The surface covered by this antibody Fv is a patch of strands and adjoining loops on a bacterial DUF951 domain-containing protein, where aliphatic side chains lie among a glutamate and several arginines. All structures and binding effects come from computation, and none is measured.

Target sequence: MIEISAPIYLGDVVEMRKPHPCGGKQWEVVRVGADIGLVCLTCGRRVLLPRRNFARGVKKFIRRGTPPPAEQQIF

Starting Fv: VH: QVQLQESGPGLVKPSQTLSLTCSFSGFSNSVILLYAGWIRQPSGKGLEWLAHILGGGYAFYNPSLKSRLTISKDTSKNQVSLKITSVTAADTAVYFCARLDPDGTSFYSWGQGTLVTVSS VL: DIQMTQSTSSLSASVGDRVTITCRASQSVSNELNWYQQKPGKAVKLLIYWASSLQSGVPSRFSGSGSGTDYTLTISSLQQEDFATYFCQQGYNVPLTFGQGTKLEIK

Predicted complex (target, then binder):
């Protein structure tokens, strides 16, 4: 698990502890806010998780995305 | 306003590889997660999704063509490319590139399309 | 795979008419349903996303509704520039799929 306040960026690829029902474990972050939007890299299904649930469920970061420009960090 | 322009060969012989490039211009900043896809339309027919690529580089392919398709991007050039191997007359179509919103999986900005004819 | 069916391939109407175009999915797409307009010689245009959200720059006479498997695009007062082909597309699962299209023609 990671801390709730840990930086999360668009384009992050994570392995989640619980696989998606399709069997996939890897996800790309496509929305960052109070909720985290994820796309399953196996089936393409999108899921929206509260940040707390995302942080609890992350096993590891596979690849880090690009932080937004400082002037566009309004989360 | 971001502009999309497809470029391709126009005419391709059967069994060859079709290569298409989508160029994006008019971005207002240098930090870009480029989400894009390719859709084709045979003459007088509907739209067929071929592939799309996520900001992190992972790609999804139409399973009816997936062994023949490769989508890639070059973010330094603001380009997304598609290759289709072993083409036949069934691959004759107008090919569109489009920007993808991954939050809802919609194609919100399209190029004008480029016609590719597969003929001997 | 999710099949998208537009049961009407061609529809005739007059300027000023209210027009509805329907789209049915073979399984629920949970409002991840988009509508597009295509005119000859023009780029394809997104009209509606998330079943009912109007894309920026699209006239308010366009609206979307529906849920589950059944979705509708409505044009409340048809204008000359609205004669085009309309496609639905589901964004719920890959492979992404489009309806066959509904051509809206001058009566």
């Amino acid at each position: 698990m990671i801390e709730i306040s840990a930086p999360i960026y668009l384009g992050d690829v994570v392995e989640m502890r619980k696989p998606h029902p399709c069997g996939g474990k890897q996800w790309e972050v496509v929305r960052v806010g109070a909720d985290i939007g994820l796309v399953c890299l196996t089936c393409g299904r999108r899921v929206l998780l509260p940040r707390r649930n995302f942080a609890r469920g992350v096993k590891k970061f596979i690849r880090r995305g690009t932080p937004p420009p400082a002037e566009q960090q309004i989360f | 306003q971001v502009q999309l322009q497809e470029s391709g060969p126009g005419l391709v012989k059967p069994s060859q590889t079709l290569s298409l490039t989508c160029s994006f211009s008019g971005f207002s900043n240098s930090v870009i997660l480029l989400y894009a896809g390719w859709i084709r339309q045979p003459s007088g027919k509907g739209l067929e999704w071929l592939a799309h690529i996520l900001g992190g580089g992972y790609a999804f392919y139409n399973p009816s063509l997936k062994s023949r398709l490769t989508i890639s991007k070059d973010t330094s050039k603001n380009q997304v490319s598609l290759k289709i191997t072993s083409v036949t007359a069934a691959d004759t179509a107008v090919y569109f590139c489009a920007r993808l919103d991954p939050d809802g999986t919609s194609f919100y900005s399209w190029g004008q399309g480029t016609l590719v004819t597969v003929s001997s | 795979d999710i099949q998208m069916t537009q049961s009407t391939s061609s529809l005739s109407a007059s300027v000023g008419d209210r027009v509805t175009i329907t789209c049915r999915a073979s399984q629920s797409v949970s409002n991840e349903l988009n509508w597009y307009q295509q005119k000859p010689g023009k780029a394809v245009k997104l009209l509606i996303y998330w079943a009912s959200s109007l894309q920026s720059g699209v006239p308010s006479r366009f609206s979307g509704s529906g849920s589950g498997t059944d979705y509708t695009l409505t044009i409340s007062s048809l204008q000359q520039e609205d004669f085009a082909t309309y496609f639905c597309q589901q964004g719920y699962n890959v492979p992404l799929t489009f309806g066959q299209g509904t051509k809206l023609e001058i009566k």

Numbering is sequential along each chain. Binder residues are marked HC (heavy chain) or LC (light chain), and unmarked residues are the target's. Initially, CDR-H2 lies over E28, V39 and L41, while CDR-H3 and the LC loops meet R45 and R46. Each mutant is built from, and compared with, the incumbent, the best design so far.

## Mutant 1: HC G55I

HC G55I, in CDR-H2, gives a large predicted gain and becomes the incumbent. Isoleucine keeps the backbone hydrogen bond to E28 and adds packing against G11 and F75. CDR-H1 also picks up E71 and I74, so burial of the target's C-terminal tail may outweigh contacts lost elsewhere with L10, E28 and V30.

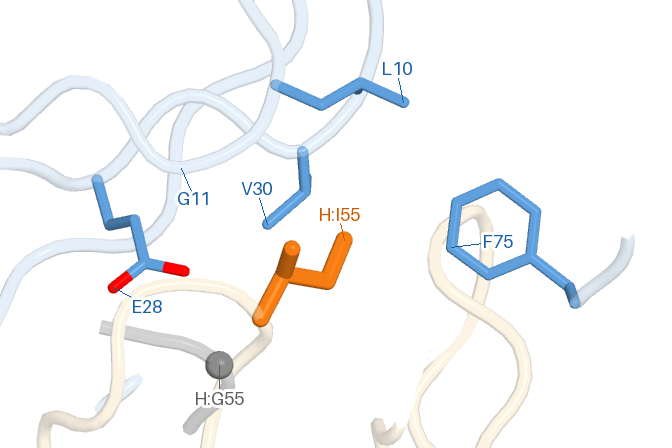
HC G55I with L10, G11, E28, V30 and F75; close-ups show the old side chain in gray, the new in orange and target residues in blue. Throughout, dashed lines are the polar contacts of just the one model drawn; the text follows the consensus of the predictions, so the two can differ.

## Mutant 2: HC S30P

With HC S30P in CDR-H1, the Fv is expected to be a much weaker binder. Serine rests against I74, whereas proline has no stable partner, and HC F27 and HC V31 lose tail contacts too. The rigid proline may distort the loop that holds the tail.

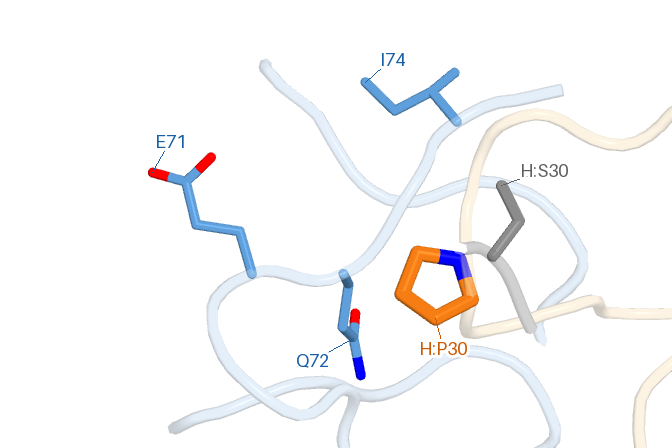
HC S30P with E71, Q72 and I74.

## Mutant 3: LC Y92N

LC Y92N, in CDR-L3, is predicted to destabilize the complex greatly. Both side chains lie against R45, so the local contact explains little. CDR-H1 loses packing with P69 and I74, which suggests an indirect effect.

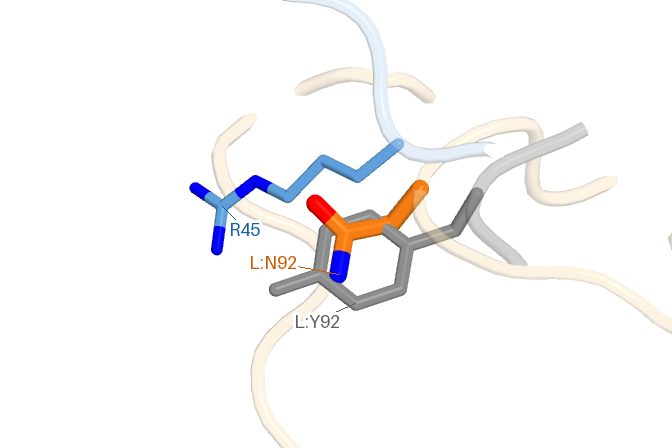
LC Y92N beside R45.

## Mutant 4: HC I55G + HC G56Q

HC I55G + HC G56Q makes the Fv more likely to bind, by the model, and is carried forward. The pose shifts and tail contacts are lost, but both CDR-H2 positions retain backbone hydrogen bonds to E28. Where glycine offered only backbone, glutamine packs against V13, E28 and R63 and hydrogen-bonds to R63 and the backbones of G11 and R64. Its long, amide-tipped side chain seems well suited to reaching those groups. Because HC 55 reverts, the new incumbent owes its advantage over the start to HC G56Q alone.

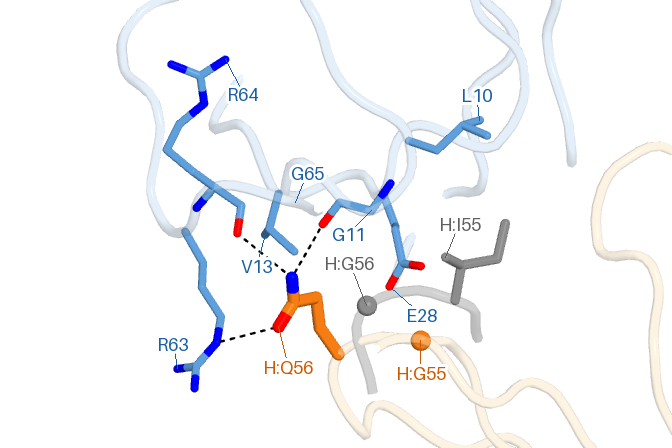
HC I55G + HC G56Q with G11, V13, E28, R63 and R64.

## Mutant 5: LC N93G

LC N93G leaves predicted binding about the same and is not kept. This CDR-L3 asparagine only grazes R45 in the incumbent, so glycine, which makes no lasting contact, probably forfeits little.

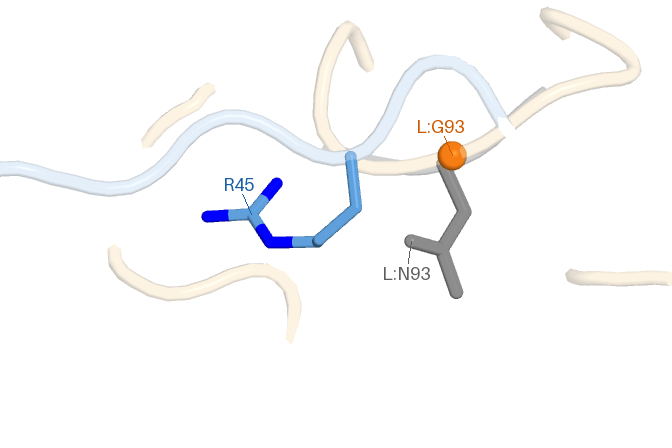
LC N93G beside R45.

## Mutant 6: HC S30P

On the present incumbent, HC S30P is predicted to be neutral and is set aside. Neither serine nor proline holds the target, and there is no longer an I74 contact to lose, which may explain the contrast with mutant 2. Elsewhere, R45 trades a salt bridge with LC E32 for a hydrogen bond with LC N93, and HC L33 leaves G11.

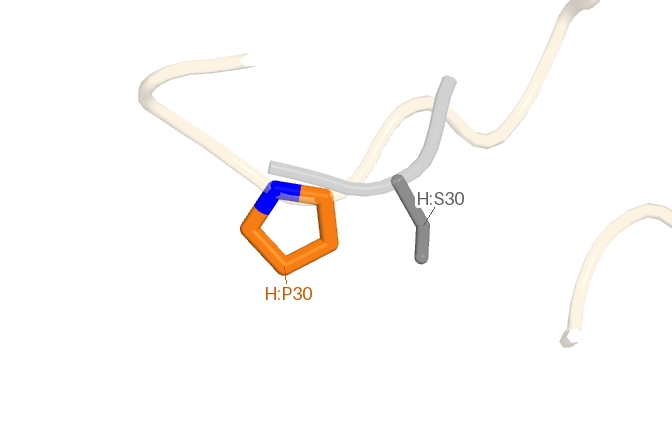
HC S30P, with no target residue near enough to draw.

## Mutant 7: HC L33S + LC V94A

A predicted loss follows from HC L33S + LC V94A. In CDR-H1, serine gives up leucine's packing with L10 and G11; in CDR-L3, alanine loses valine's faint contact with C43 and G44. Reduced nonpolar coverage is a plausible cause, though the two effects cannot be separated.

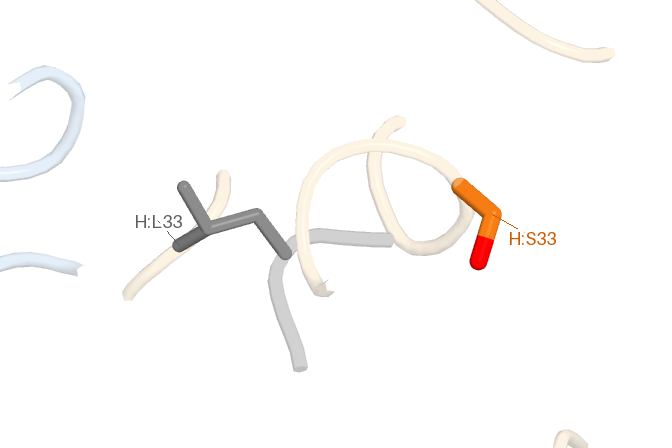
HC L33S, with the old binder laid onto the new pose and no target residue near enough to draw.

## Mutant 8: HC S30P + LC V94M

HC S30P + LC V94M is predicted to stabilize the complex, and both substitutions enter the incumbent. Proline again makes no stable contact, and R45 changes partners as in mutant 6. Since that mutant is neutral, the comparison points to methionine, at least alongside the proline. It merely brushes C43 and G44, as valine does, so the contacts leave the gain unexplained.

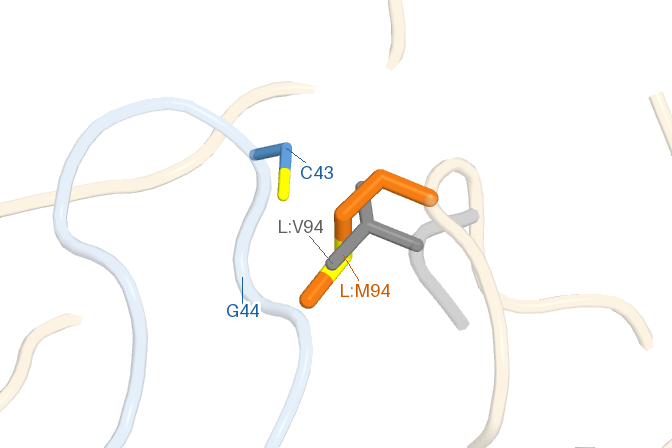
LC V94M with C43 and G44.

## Mutant 9: HC I32L

The model finds HC I32L about as likely to bind as the incumbent, which stays. Leucine turns a marginal CDR-H1 contact with T66 into fuller packing, apparently without benefit.

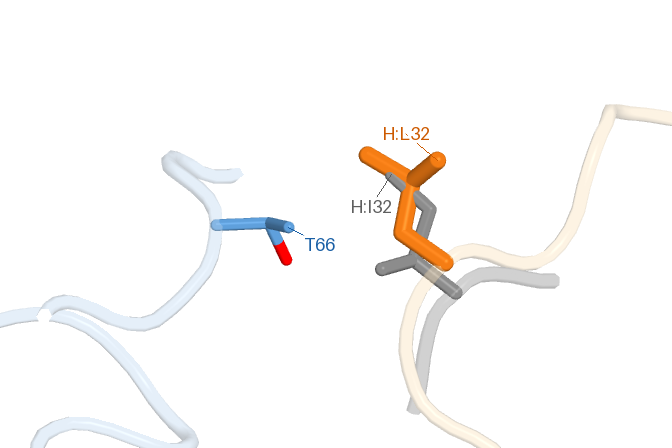
HC I32L beside T66.

## Mutant 10: HC Q56A

The HC Q56A mutant is expected to be a weaker binder. Alanine preserves the backbone bond to E28 and packing with R63, but loses the bonds to G11 and R64 and the packing with V13 and E28. This supports a role for glutamine's reach and amide group.

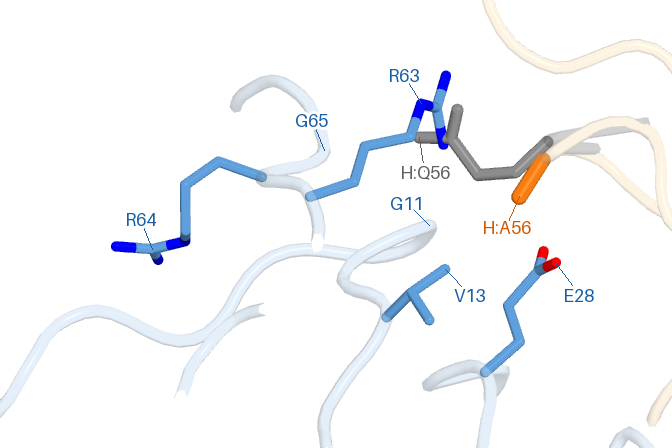
HC Q56A with G11, V13, E28, R63 and R64.

## Mutant 11: HC L54K

HC L54K, in CDR-H2, brings a large predicted loss. Leucine sits lightly against E28, V39 and L41, while the lysine mutant cannot be placed reliably, leaving its contacts unknown. A charge may be poorly accommodated on this partly nonpolar patch, despite the nearby glutamate.

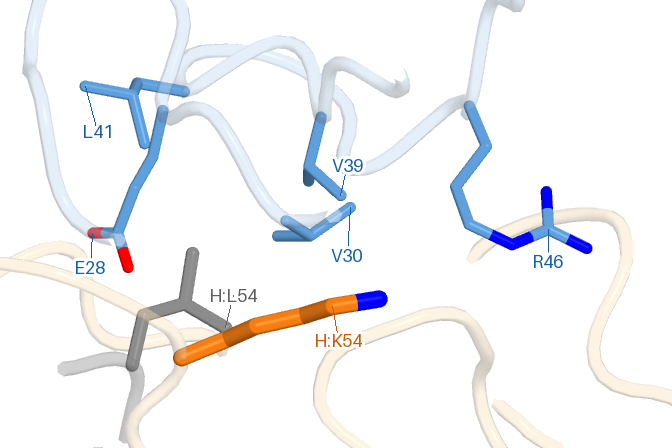
HC L54K laid onto the earlier design's pose, with E28, V30, V39, L41 and R46.

## Mutant 12: LC W50Y

LC W50Y, in CDR-L2, produces no appreciable predicted change, and tryptophan is retained. Packing against R46 gives way to a hydrogen bond, so either aromatic residue seems able to partner this arginine. Added contacts elsewhere, including a salt bridge from HC D103 to R46, bring no net advantage.

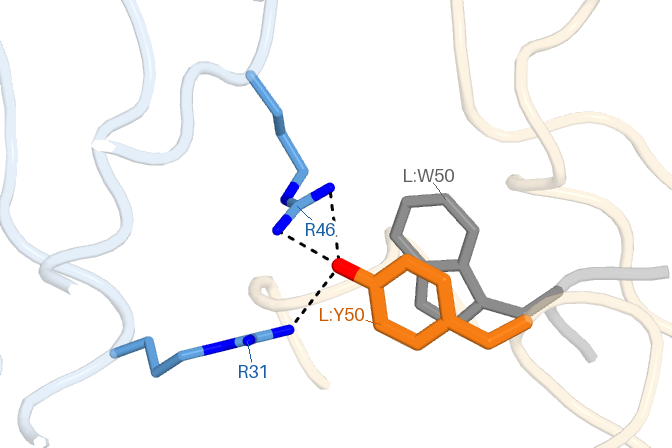
LC W50Y with R31 and R46.

## Mutant 13: HC G104T

With HC G104T in CDR-H3, the Fv is expected to be a stronger binder and takes over as incumbent. Glycine skims R46 and threonine has no persistent contact, but neighbouring HC D103 gains a backbone hydrogen bond and a salt bridge to R46. The β-branched threonine may restrict the loop to a shape that presents the aspartate well.

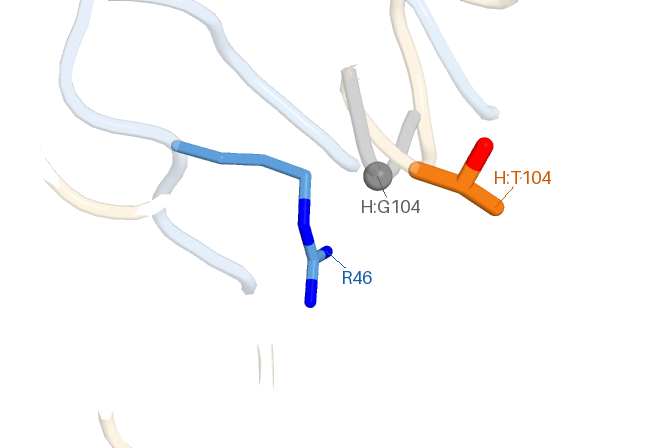
HC G104T near R46.

## Mutant 14: HC L54N

HC L54N leaves the Fv far less likely to bind, by the model. Asparagine keeps the packing with E28 and adds a hydrogen bond to it, yet HC G55 and HC Q56 both lose their backbone bonds to that glutamate. Together with mutant 11, this suggests that a nonpolar residue here helps seat CDR-H2 around E28.

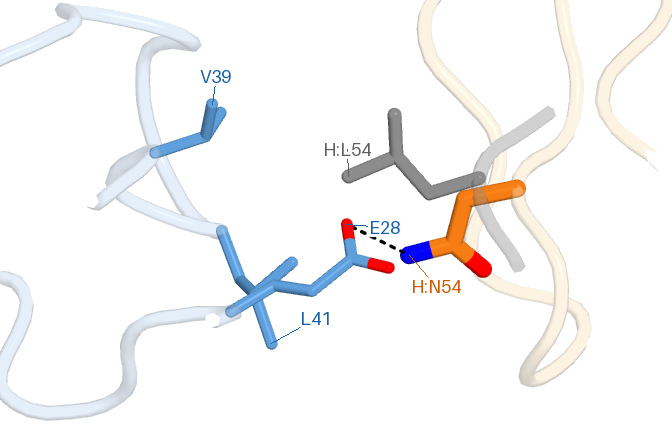
HC L54N with E28, V39 and L41.

## Mutant 15: HC P30E + HC F60R

HC P30E + HC F60R is predicted to destabilize the complex severely. HC 30 has no stable contact before or after. In CDR-H2, phenylalanine covers L41, C43 and G44, which arginine only skirts, and HC Q56 loses packing with E28. Removal of the ring is the likelier cause, but neither substitution is tested alone.

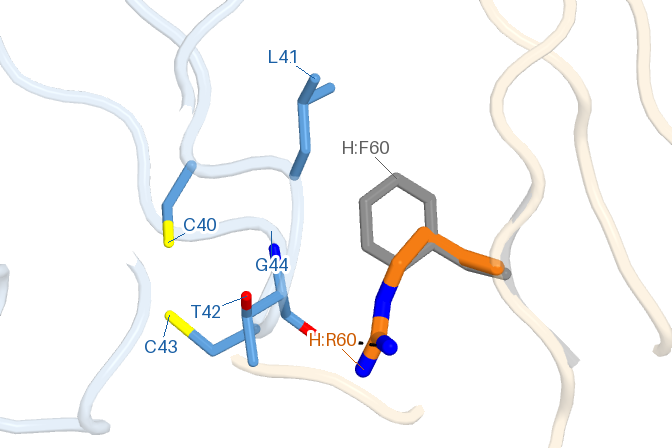
HC F60R with C40, L41, T42, C43 and G44.

## Mutant 16: LC Y92A

Predicted binding is essentially unchanged by LC Y92A, and the incumbent stands. Alanine loses tyrosine's packing and side-chain hydrogen bond with R45 but keeps the backbone bond. The ring appears dispensable here, so the loss in mutant 3 may reflect asparagine itself or that earlier pose.

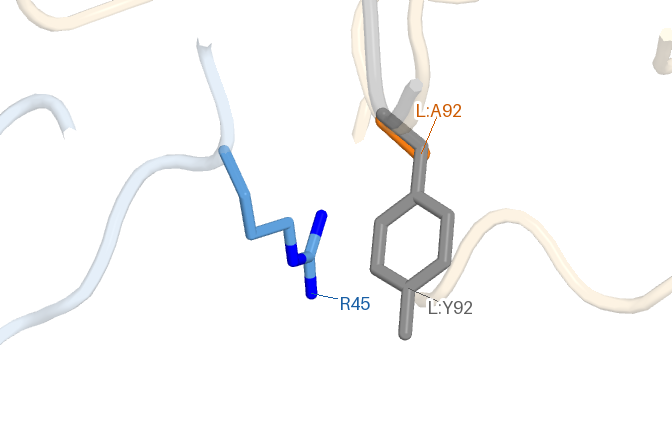
LC Y92A beside R45.

## Final design

The best design overall is mutant 13, which carries HC S30P + HC G56Q + HC G104T + LC V94M. It shows a large predicted gain over the start, and its interface is modelled with confidence.

Final Fv: VH: QVQLQESGPGLVKPSQTLSLTCSFSGFSNPVILLYAGWIRQPSGKGLEWLAHILGQGYAFYNPSLKSRLTISKDTSKNQVSLKITSVTAADTAVYFCARLDPDTTSFYSWGQGTLVTVSS VL: DIQMTQSTSSLSASVGDRVTITCRASQSVSNELNWYQQKPGKAVKLLIYWASSLQSGVPSRFSGSGSGTDYTLTISSLQQEDFATYFCQQGYNMPLTFGQGTKLEIK

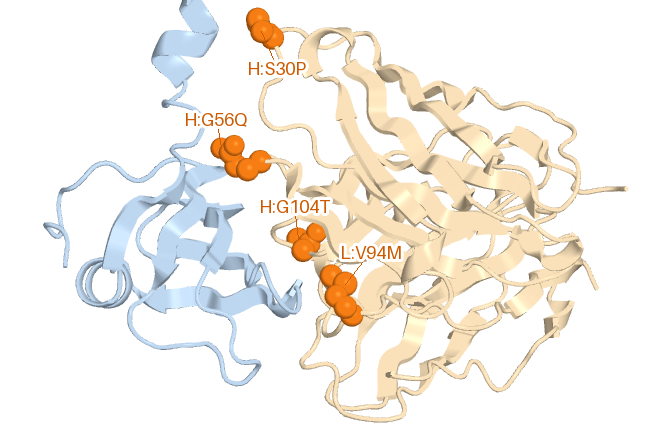
The final complex, with the target pale blue, the binder pale orange and side chains that differ from the start as orange spheres.

The predictions favor an interface centred on CDR-H2. The backbones of HC 55 and HC 56 bond to E28, and a long polar side chain, glutamine, reaches from HC 56 to G11, R63 and R64. Nonpolar leucine is preferred at HC 54. In CDR-H3, HC D103 pairs with R31 and R46, and threonine is favored over glycine beside it. On the less direct evidence of paired substitutions, sizeable hydrophobic residues suit HC 33, HC 60 and LC 94.

LC 50, LC 92 and LC 93 face R46 or R45, and each tolerates at least one replacement. The predictions argue against lysine or asparagine at HC 54 and against shortening HC Q56. In the pose where CDR-H1 holds the target's tail, they also disfavor proline at HC 30 and asparagine at LC 92.